# Shaping a minibinder against a PemK family protein

How can a small protein cover exposed hydrophobic side chains while also satisfying the charges and backbone groups around them? That is the problem posed by this site on a PemK family protein from Cyanophyceae, where strands and loops present both kinds of chemistry.

Target sequence: MKLKKGNIVLAEFPFTDLSQKKLRPALVLWASSTIDEITICFISSQNVTSLSLDEFALNASDPEFYSTGLRVSSKVRVTRIVTLEQRLIVRRLGELGNF

Starting binder, 76 residues: MILAWDEEFNKYMQEEVKKVLGFLKKQKLSKKTIFRALVDAAGEMIEFMRKNNTRYVTDEELEKMAERVVKKFKKS

Structure prediction before any mutation:
Amino acid sequence: MKLKKGNIVLAEFPFTDLSQKKLRPALVLWASSTIDEITICFISSQNVTSLSLDEFALNASDPEFYSTGLRVSSKVRVTRIVTLEQRLIVRRLGELGNF
Amino acid sequence: MILAWDEEFNKYMQEEVKKVLGFLKKQKLSKKTIFRALVDAAGEMIEFMRKNNTRYVTDEELEKMAERVVKKFKKS
Repeated sequence: MKLKKGNIVLAEFPFTDLSQKKLRPALVLWASSTIDEITICFISSQNVTSLSLDEFALNASDPEFYSTGLRVSSKVRVTRIVTLEQRLIVRRLGELGNF
Repeated sequence: MILAWDEEFNKYMQEEVKKVLGFLKKQKLSKKTIFRALVDAAGEMIEFMRKNNTRYVTDEELEKMAERVVKKFKKS
């Protein structure tokens, strides 16, 4: 799977909860072409009507929403950034459209 | 390089991305364009850090990145 900036993905979250692993949607900010690293920021479907200054809406009513592969209105938390091994990306959902 | 769950680095990135956001808001761009430019700038910061084997950017370097992305998105 070849990943690049602007892709919307499901990432396996590397923290442990006694209950289970979690998959989270994320926006790819940078992906290495040479090593097993990728940098993402998180997407949330919670509190999407209450945006902080560093949060941006992905509304289901937008014409370009379907390119993202997301199912519900969401927000991108651009400052919630992590770098992961690319093998923790389970699936590519789509891509960020022309917003 | 191990950046996952490094709260200090994540906090640093948050502060730097907020600086870029402040700059972009002064450029009379739509919120949609600001979002795209901010995503692009974040990627450029990471690319710079990787290329120069560093976890930090100077304010001068950050300003240059922000200006470059503004030019890119005003031409699109």

The binder meets the target with an N-terminal loop and two helices. Each step mutates the baseline, the best design so far, and is compared with it. All structures and outcomes here are computed, not measured.

## Step 1: I34Y and R36K

Problem: How would you characterise the predicted impact of I34Y and R36K, both in helix 2, on the bound state?

Solution: It is destabilised, and the baseline stays. I34 rests against target F56, whereas the larger, more polar tyrosine finds no lasting contact. K36 keeps arginine's hydrogen bond to the target's G97 backbone and adds packing on F99. The lost F56 contact is the likelier cause, though neither mutation is tested alone.

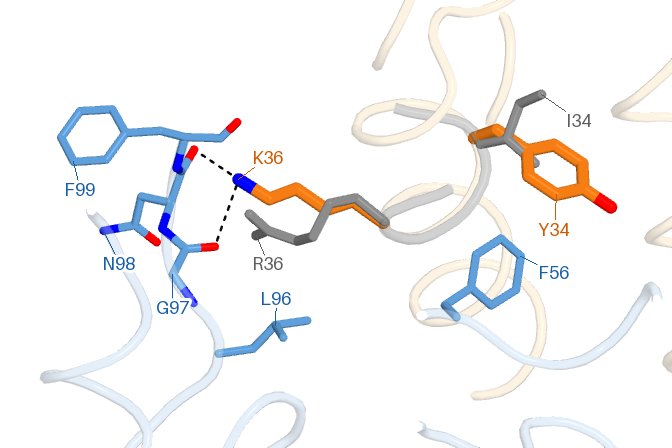
I34Y and R36K near target F56, G97 and F99, with old side chains gray, new ones orange and target residues blue. Throughout, dashed lines are the polar contacts of just the one model drawn; some don't hold up in repeat predictions, and the text doesn't count them.

## Step 2: E47Y

Problem: Is a gain, a loss or no change expected from E47Y in helix 2?

Solution: Essentially no change, so it is not kept. Glutamate hydrogen-bonds to target W30, which tyrosine only grazes. That bond may be dispensable, or offset by new contacts from binder W5 and N10.

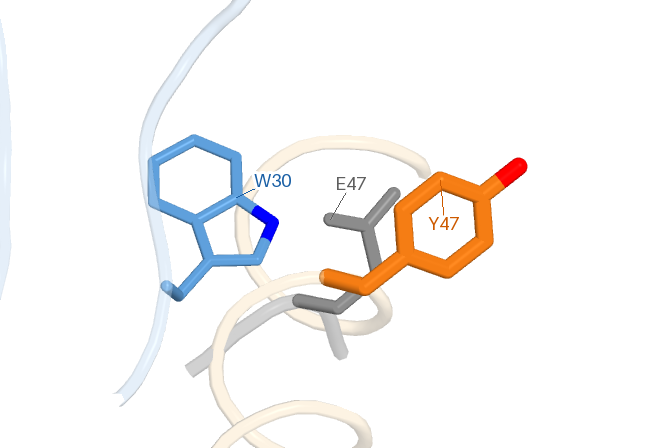
E47Y beside target W30.

## Step 3: Y12N and K32M

Problem: Assume Y12N enters helix 1 and K32M helix 2. Is binding predicted to drop?

Solution: No, it is predicted to stay about level, and the baseline stands. Neither residue at position 12 holds a contact. Methionine trades K32's salt bridge with target E64 for packing on F99, plausibly an even exchange.

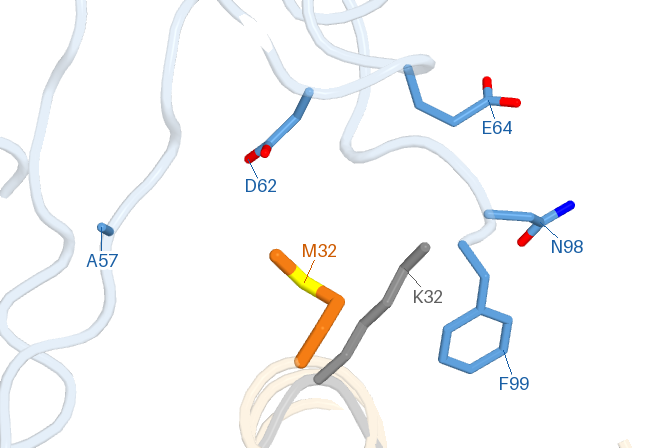
K32M with target E64 and F99.

## Step 4: E47D

Problem: What does E47D in helix 2 do to the modelled bound state?

Solution: It is practically unaltered, and the mutation is dropped. The shorter acid still hydrogen-bonds to target W30 and also packs against it. Together with E47Y, this suggests a tolerant position.

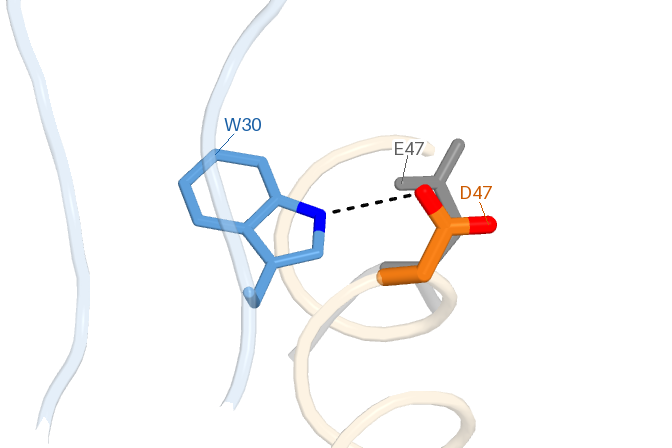
E47D next to target W30.

## Step 5: R50F

Problem: Predicted gain, loss or no change from R50F in helix 2?

Solution: No real change, so the baseline stays. Arginine lies against target W30 and forms a salt bridge with E37. Phenylalanine keeps the W30 contact and reaches target I35, so nonpolar packing may compensate for the lost charge pair.

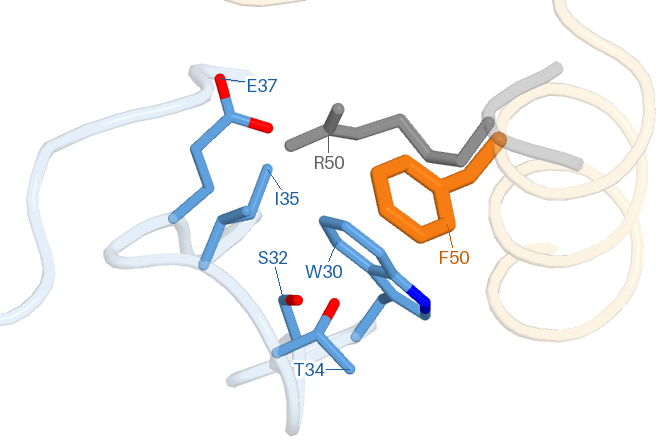
R50F among target W30, I35 and E37.

## Step 6: W5L

Problem: Suppose the N-terminal loop carries W5L. Is binding expected to weaken?

Solution: No, it is expected to hold roughly steady, and W5L is not adopted. Tryptophan touches target F13, P14 and V82, while leucine has no stable partner. New hydrogen bonds from binder N10 and Q14 to the target's T83 and I81 backbone may make up the difference.

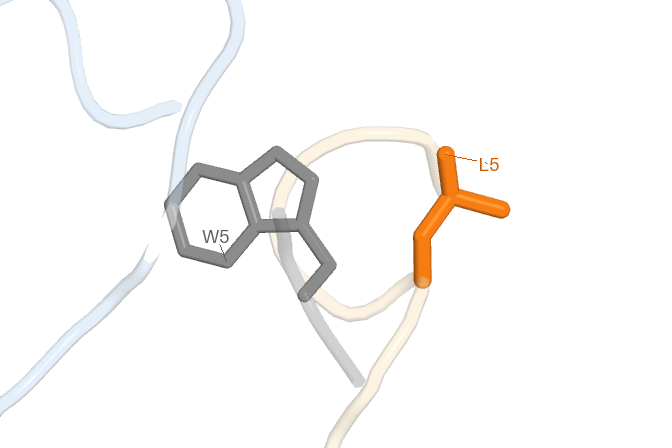
W5L, with the old binder laid onto the new pose and no target residue close enough to draw.

## Step 7: N10F and K18H

Problem: How would you describe the computed effect of N10F and K18H, both in helix 1, on the bound state?

Solution: It is about as stable as before, and the baseline remains. Phenylalanine cannot make N10's hydrogen bond to the target's I81 backbone, but packs on R80. Histidine settles against target T79, which K18 only brushes. These changes may cancel.

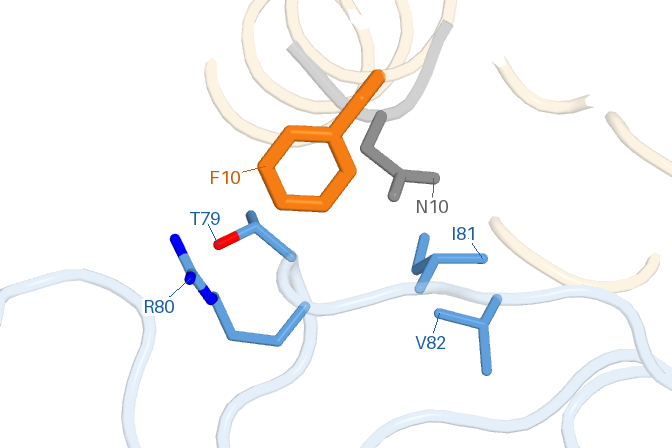
N10F near target R80 and I81.

## Step 8: I2S

Problem: Gain, loss or no change in predicted binding from I2S in the N-terminal loop?

Solution: A large gain, making this the new baseline. Isoleucine has no steady contact, but serine's hydroxyl hydrogen-bonds to target E37. The binder's L3 backbone also bonds to E37, A4 packs on target E85, and W5 forms a backbone-to-backbone hydrogen bond with target T83. A small polar residue beside the acid apparently helps the whole loop dock.

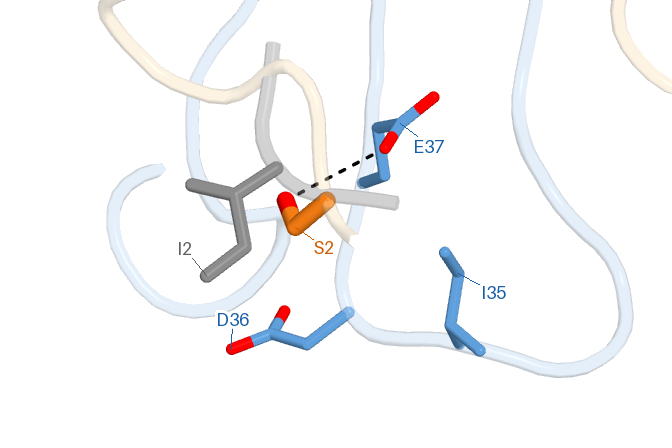
I2S near target I35, D36 and E37, with the old binder laid onto the new pose.

## Step 9: W5G and E16Y

Problem: Assume W5G is introduced in the loop and E16Y in helix 1. Is binding predicted to fall?

Solution: Yes, it is predicted to fall, and both are discarded. W5 now packs on target F13, P14, V82, L84 and L88 and hydrogen-bonds to E85. Glycine retains only the backbone bond to target T83. Position 16 has no steady contact either way, which points to W5G. W5L was tolerated earlier, but leucine keeps some bulk, and that loop was docked less extensively.

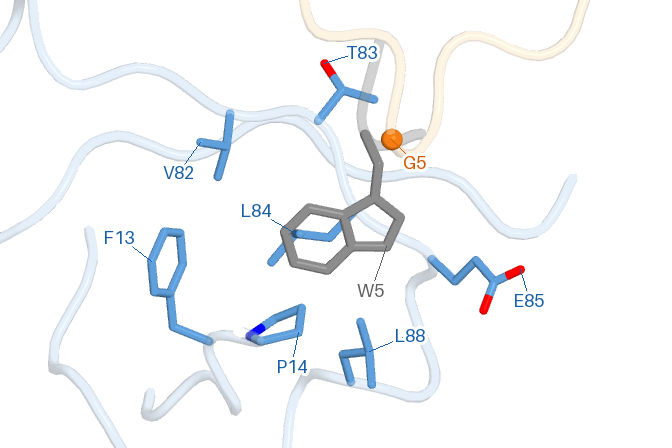
W5G with target F13, P14, V82, T83, L84, E85 and L88.

## Step 10: L3V and K31Y

Problem: What is the predicted impact on the bound state of L3V in the loop and K31Y in helix 2?

Solution: It is strongly destabilised, so the baseline stays. Tyrosine preserves K31's packing on target F56 and adds a hydrogen bond to the A57 backbone. Valine, however, only skims target T83, and binder positions 2 and 3 both lose their bonds to target E37. Its branching near the backbone may disturb the loop, although the two mutations cannot be separated.

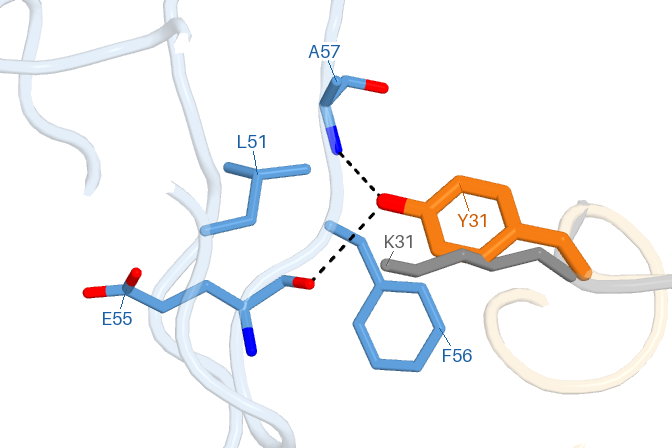
K31Y beside target F56 and A57.

## Step 11: N10E and V17T

Problem: Do N10E and V17T in helix 1 bring a computed gain, loss or no change?

Solution: A large loss, and neither is kept. N10 packs on target V82 and hydrogen-bonds to the T83 backbone. Glutamate, which lacks asparagine's donor group, hardly reaches either. Threonine contacts target T79 in place of valine's nonpolar partner, I81. Added charge and polarity may suit this hydrophobic strand poorly, and either mutation could be responsible.

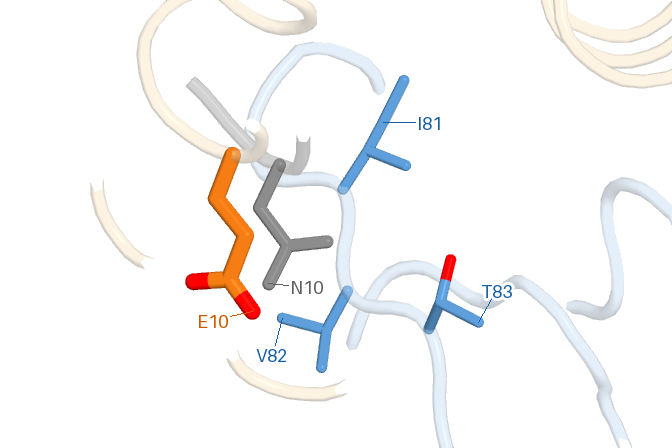
N10E along target I81, V82 and T83.

## Step 12: Q14A and K31R

Problem: Suppose Q14A is made in helix 1 and K31R in helix 2. Is binding predicted to drop?

Solution: No, it is predicted to rise, and both enter the baseline. Alanine keeps glutamine's contact with target T79. Arginine still lies against target F56 and adds a hydrogen bond to the E55 backbone. Binder N10 gains a further bond to target T83, and V17 reaches target V78. Both the new anchor and a better-seated helix 1 may contribute.

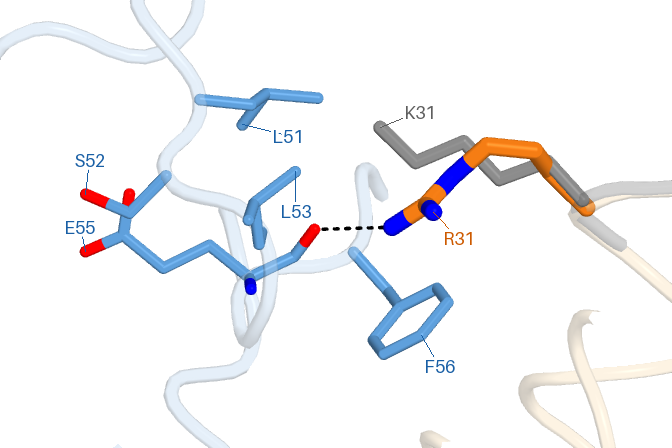
K31R near target E55 and F56.

## Step 13: A4K

Problem: How would you characterise the modelled effect of A4K, in the loop, on the bound state?

Solution: It is destabilised, and A4 stays. Alanine fits against target L84 and E85, whereas lysine makes only glancing contact with T83 and L84. Binder S2 and L3 lose their bonds to target E37. Despite the nearby acids, the long cationic side chain seems to unseat the loop.

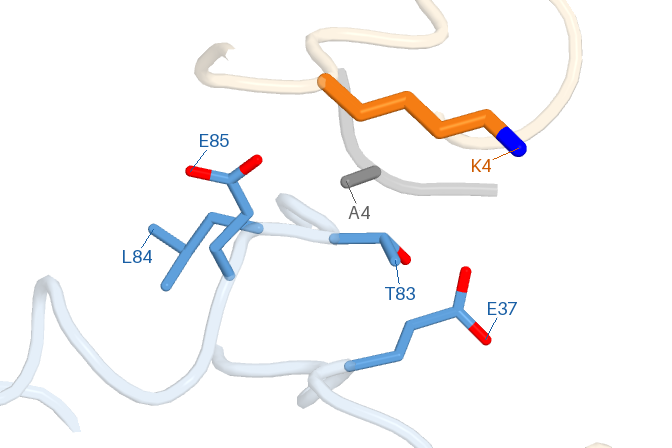
A4K with target E37, T83, L84 and E85.

## Step 14: A4K and F35L

Problem: Predicted gain, loss or no change from pairing A4K with F35L in helix 2?

Solution: A loss, leaving the baseline in place. K4 has no lasting contact, and the loop's bonds to target E37 again disappear. Leucine keeps F35's contacts with target F56, V76 and L96 but not L27, V78 or F99. Since A4K is unfavorable alone, it could explain the result.

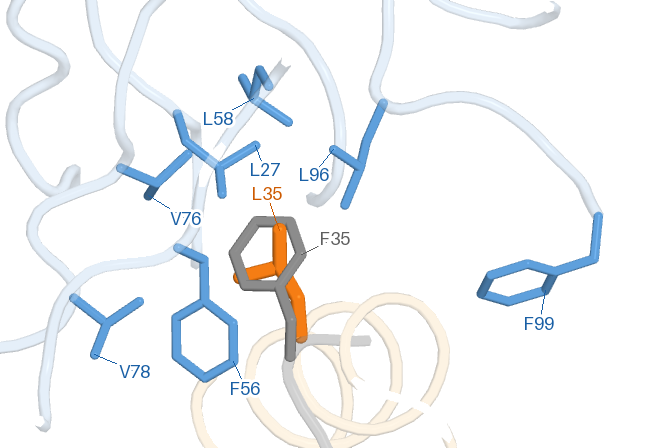
F35L among target L27, F56, V76, V78, L96 and F99.

## Step 15: M13I and A42I

Problem: Assume M13I enters helix 1 and A42I helix 2. Is binding expected to decline?

Solution: Yes, a decline is expected, and the pair is dropped. The target partners are unchanged, I81 for position 13 and L29 for position 42, so local contacts do not explain it. The loop loses its bonds to target E37, perhaps because the branched side chains shift the binder.

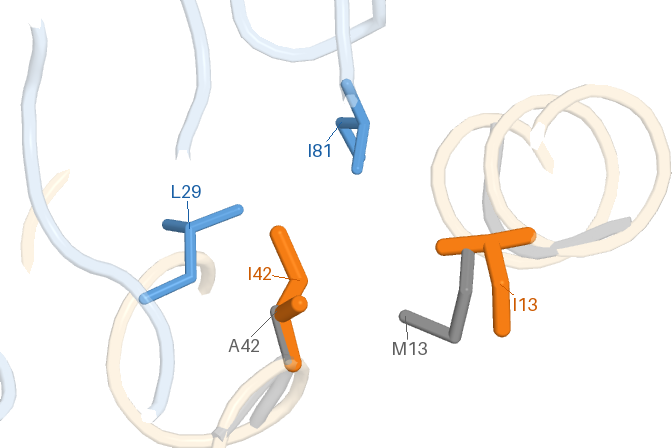
M13I and A42I with target I81 and L29.

## Step 16: L21D and E47M

Problem: How is the bound state predicted to respond to L21D in helix 1 and E47M in helix 2?

Solution: It is greatly destabilised, so the baseline holds. L21 packs on target D54, but aspartate loses that contact, possibly through repulsion between acids. Methionine gives up E47's hydrogen bond to target W30. E47Y lost that bond without a net penalty, making L21D the stronger suspect.

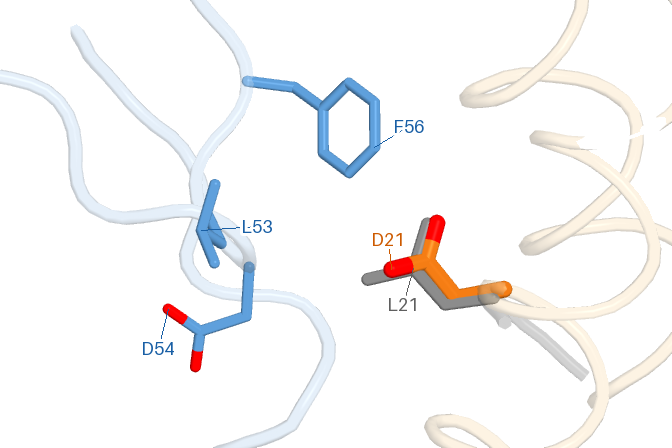
L21D near target L53, D54 and F56.

## Step 17: F35L

Problem: Is a gain, a loss or no change computed for F35L alone?

Solution: No appreciable change, and F35 is retained. Leucine again keeps target F56, V76 and L96 while losing L27, V78 and F99. A smaller hydrophobic residue appears sufficient, which supports A4K as the cause in step 14.

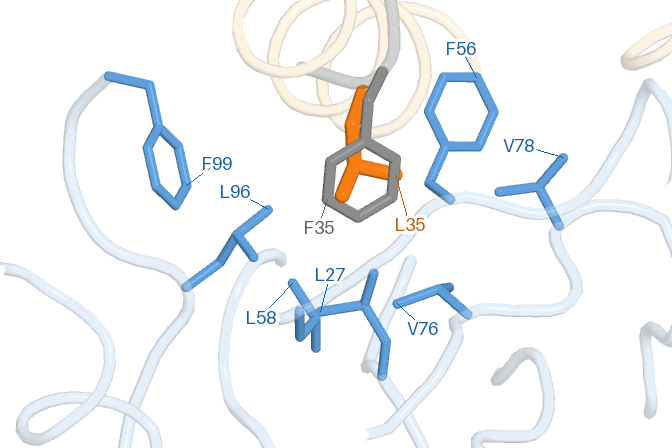
F35L with target L27, F56, L58, V76, V78, L96 and F99.

## Step 18: G43S

Problem: Suppose helix 2 carries G43S. Is binding predicted to drop?

Solution: No, it is predicted to remain about level, and the baseline stays. Glycine makes only faint contact. Serine packs on target K5 and hydrogen-bonds to the L29 backbone, yet these additions bring no evident benefit.

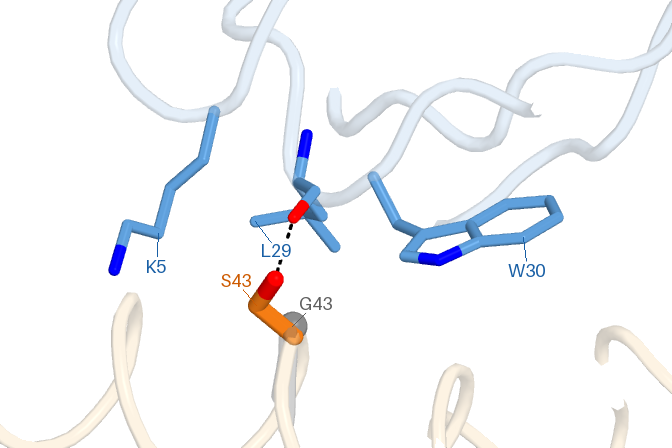
G43S beside target K5, L29 and W30.

## The resulting design

The best design carries I2S, Q14A and K31R. It is predicted to bind far better than the starting binder, with a confidently modelled interface.

Final sequence: MSLAWDEEFNKYMAEEVKKVLGFLKKQKLSRKTIFRALVDAAGEMIEFMRKNNTRYVTDEELEKMAERVVKKFKKS

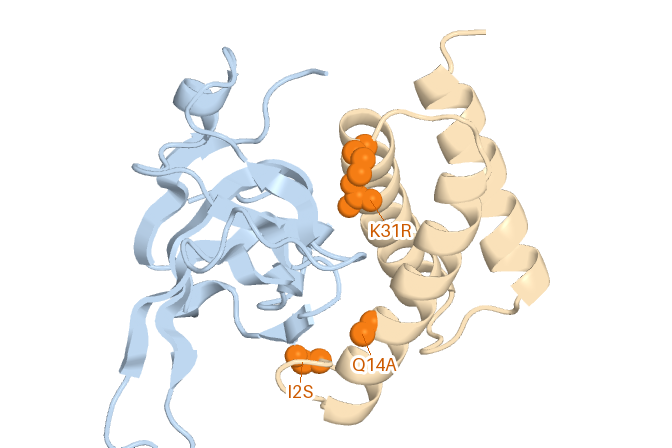
The final complex, with the target pale blue, the binder pale orange and side chains that differ from the start as orange spheres.

## What this target wants from a binder

The predictions favor a closely docked N-terminal loop: a small hydrogen-bond donor at binder position 2 for target E37, leucine at 3, a small residue at 4, and tryptophan at 5 over the target patch around F13 and V82.

In helix 1, they favor N10 bonding to target T83, nonpolar M13 and V17 against target I81, and uncharged L21 beside target D54. A14 and R31 are favored as a pair.

In helix 2, hydrophobic I34, F35, L38, V39, A42 and I46 cover the target surface around F56, L27, L29 and W30, while D40 pairs with target K5. Binder positions 32, 43, 47 and 50 appear more forgiving, and 35 accepts leucine.

Lysine at position 4 is best avoided. On the less certain evidence of paired mutations, the predictions also discourage valine at 3, glycine at 5, acids at 10 or 21, threonine at 17, tyrosine at 34, and isoleucine at 13 and 42 together.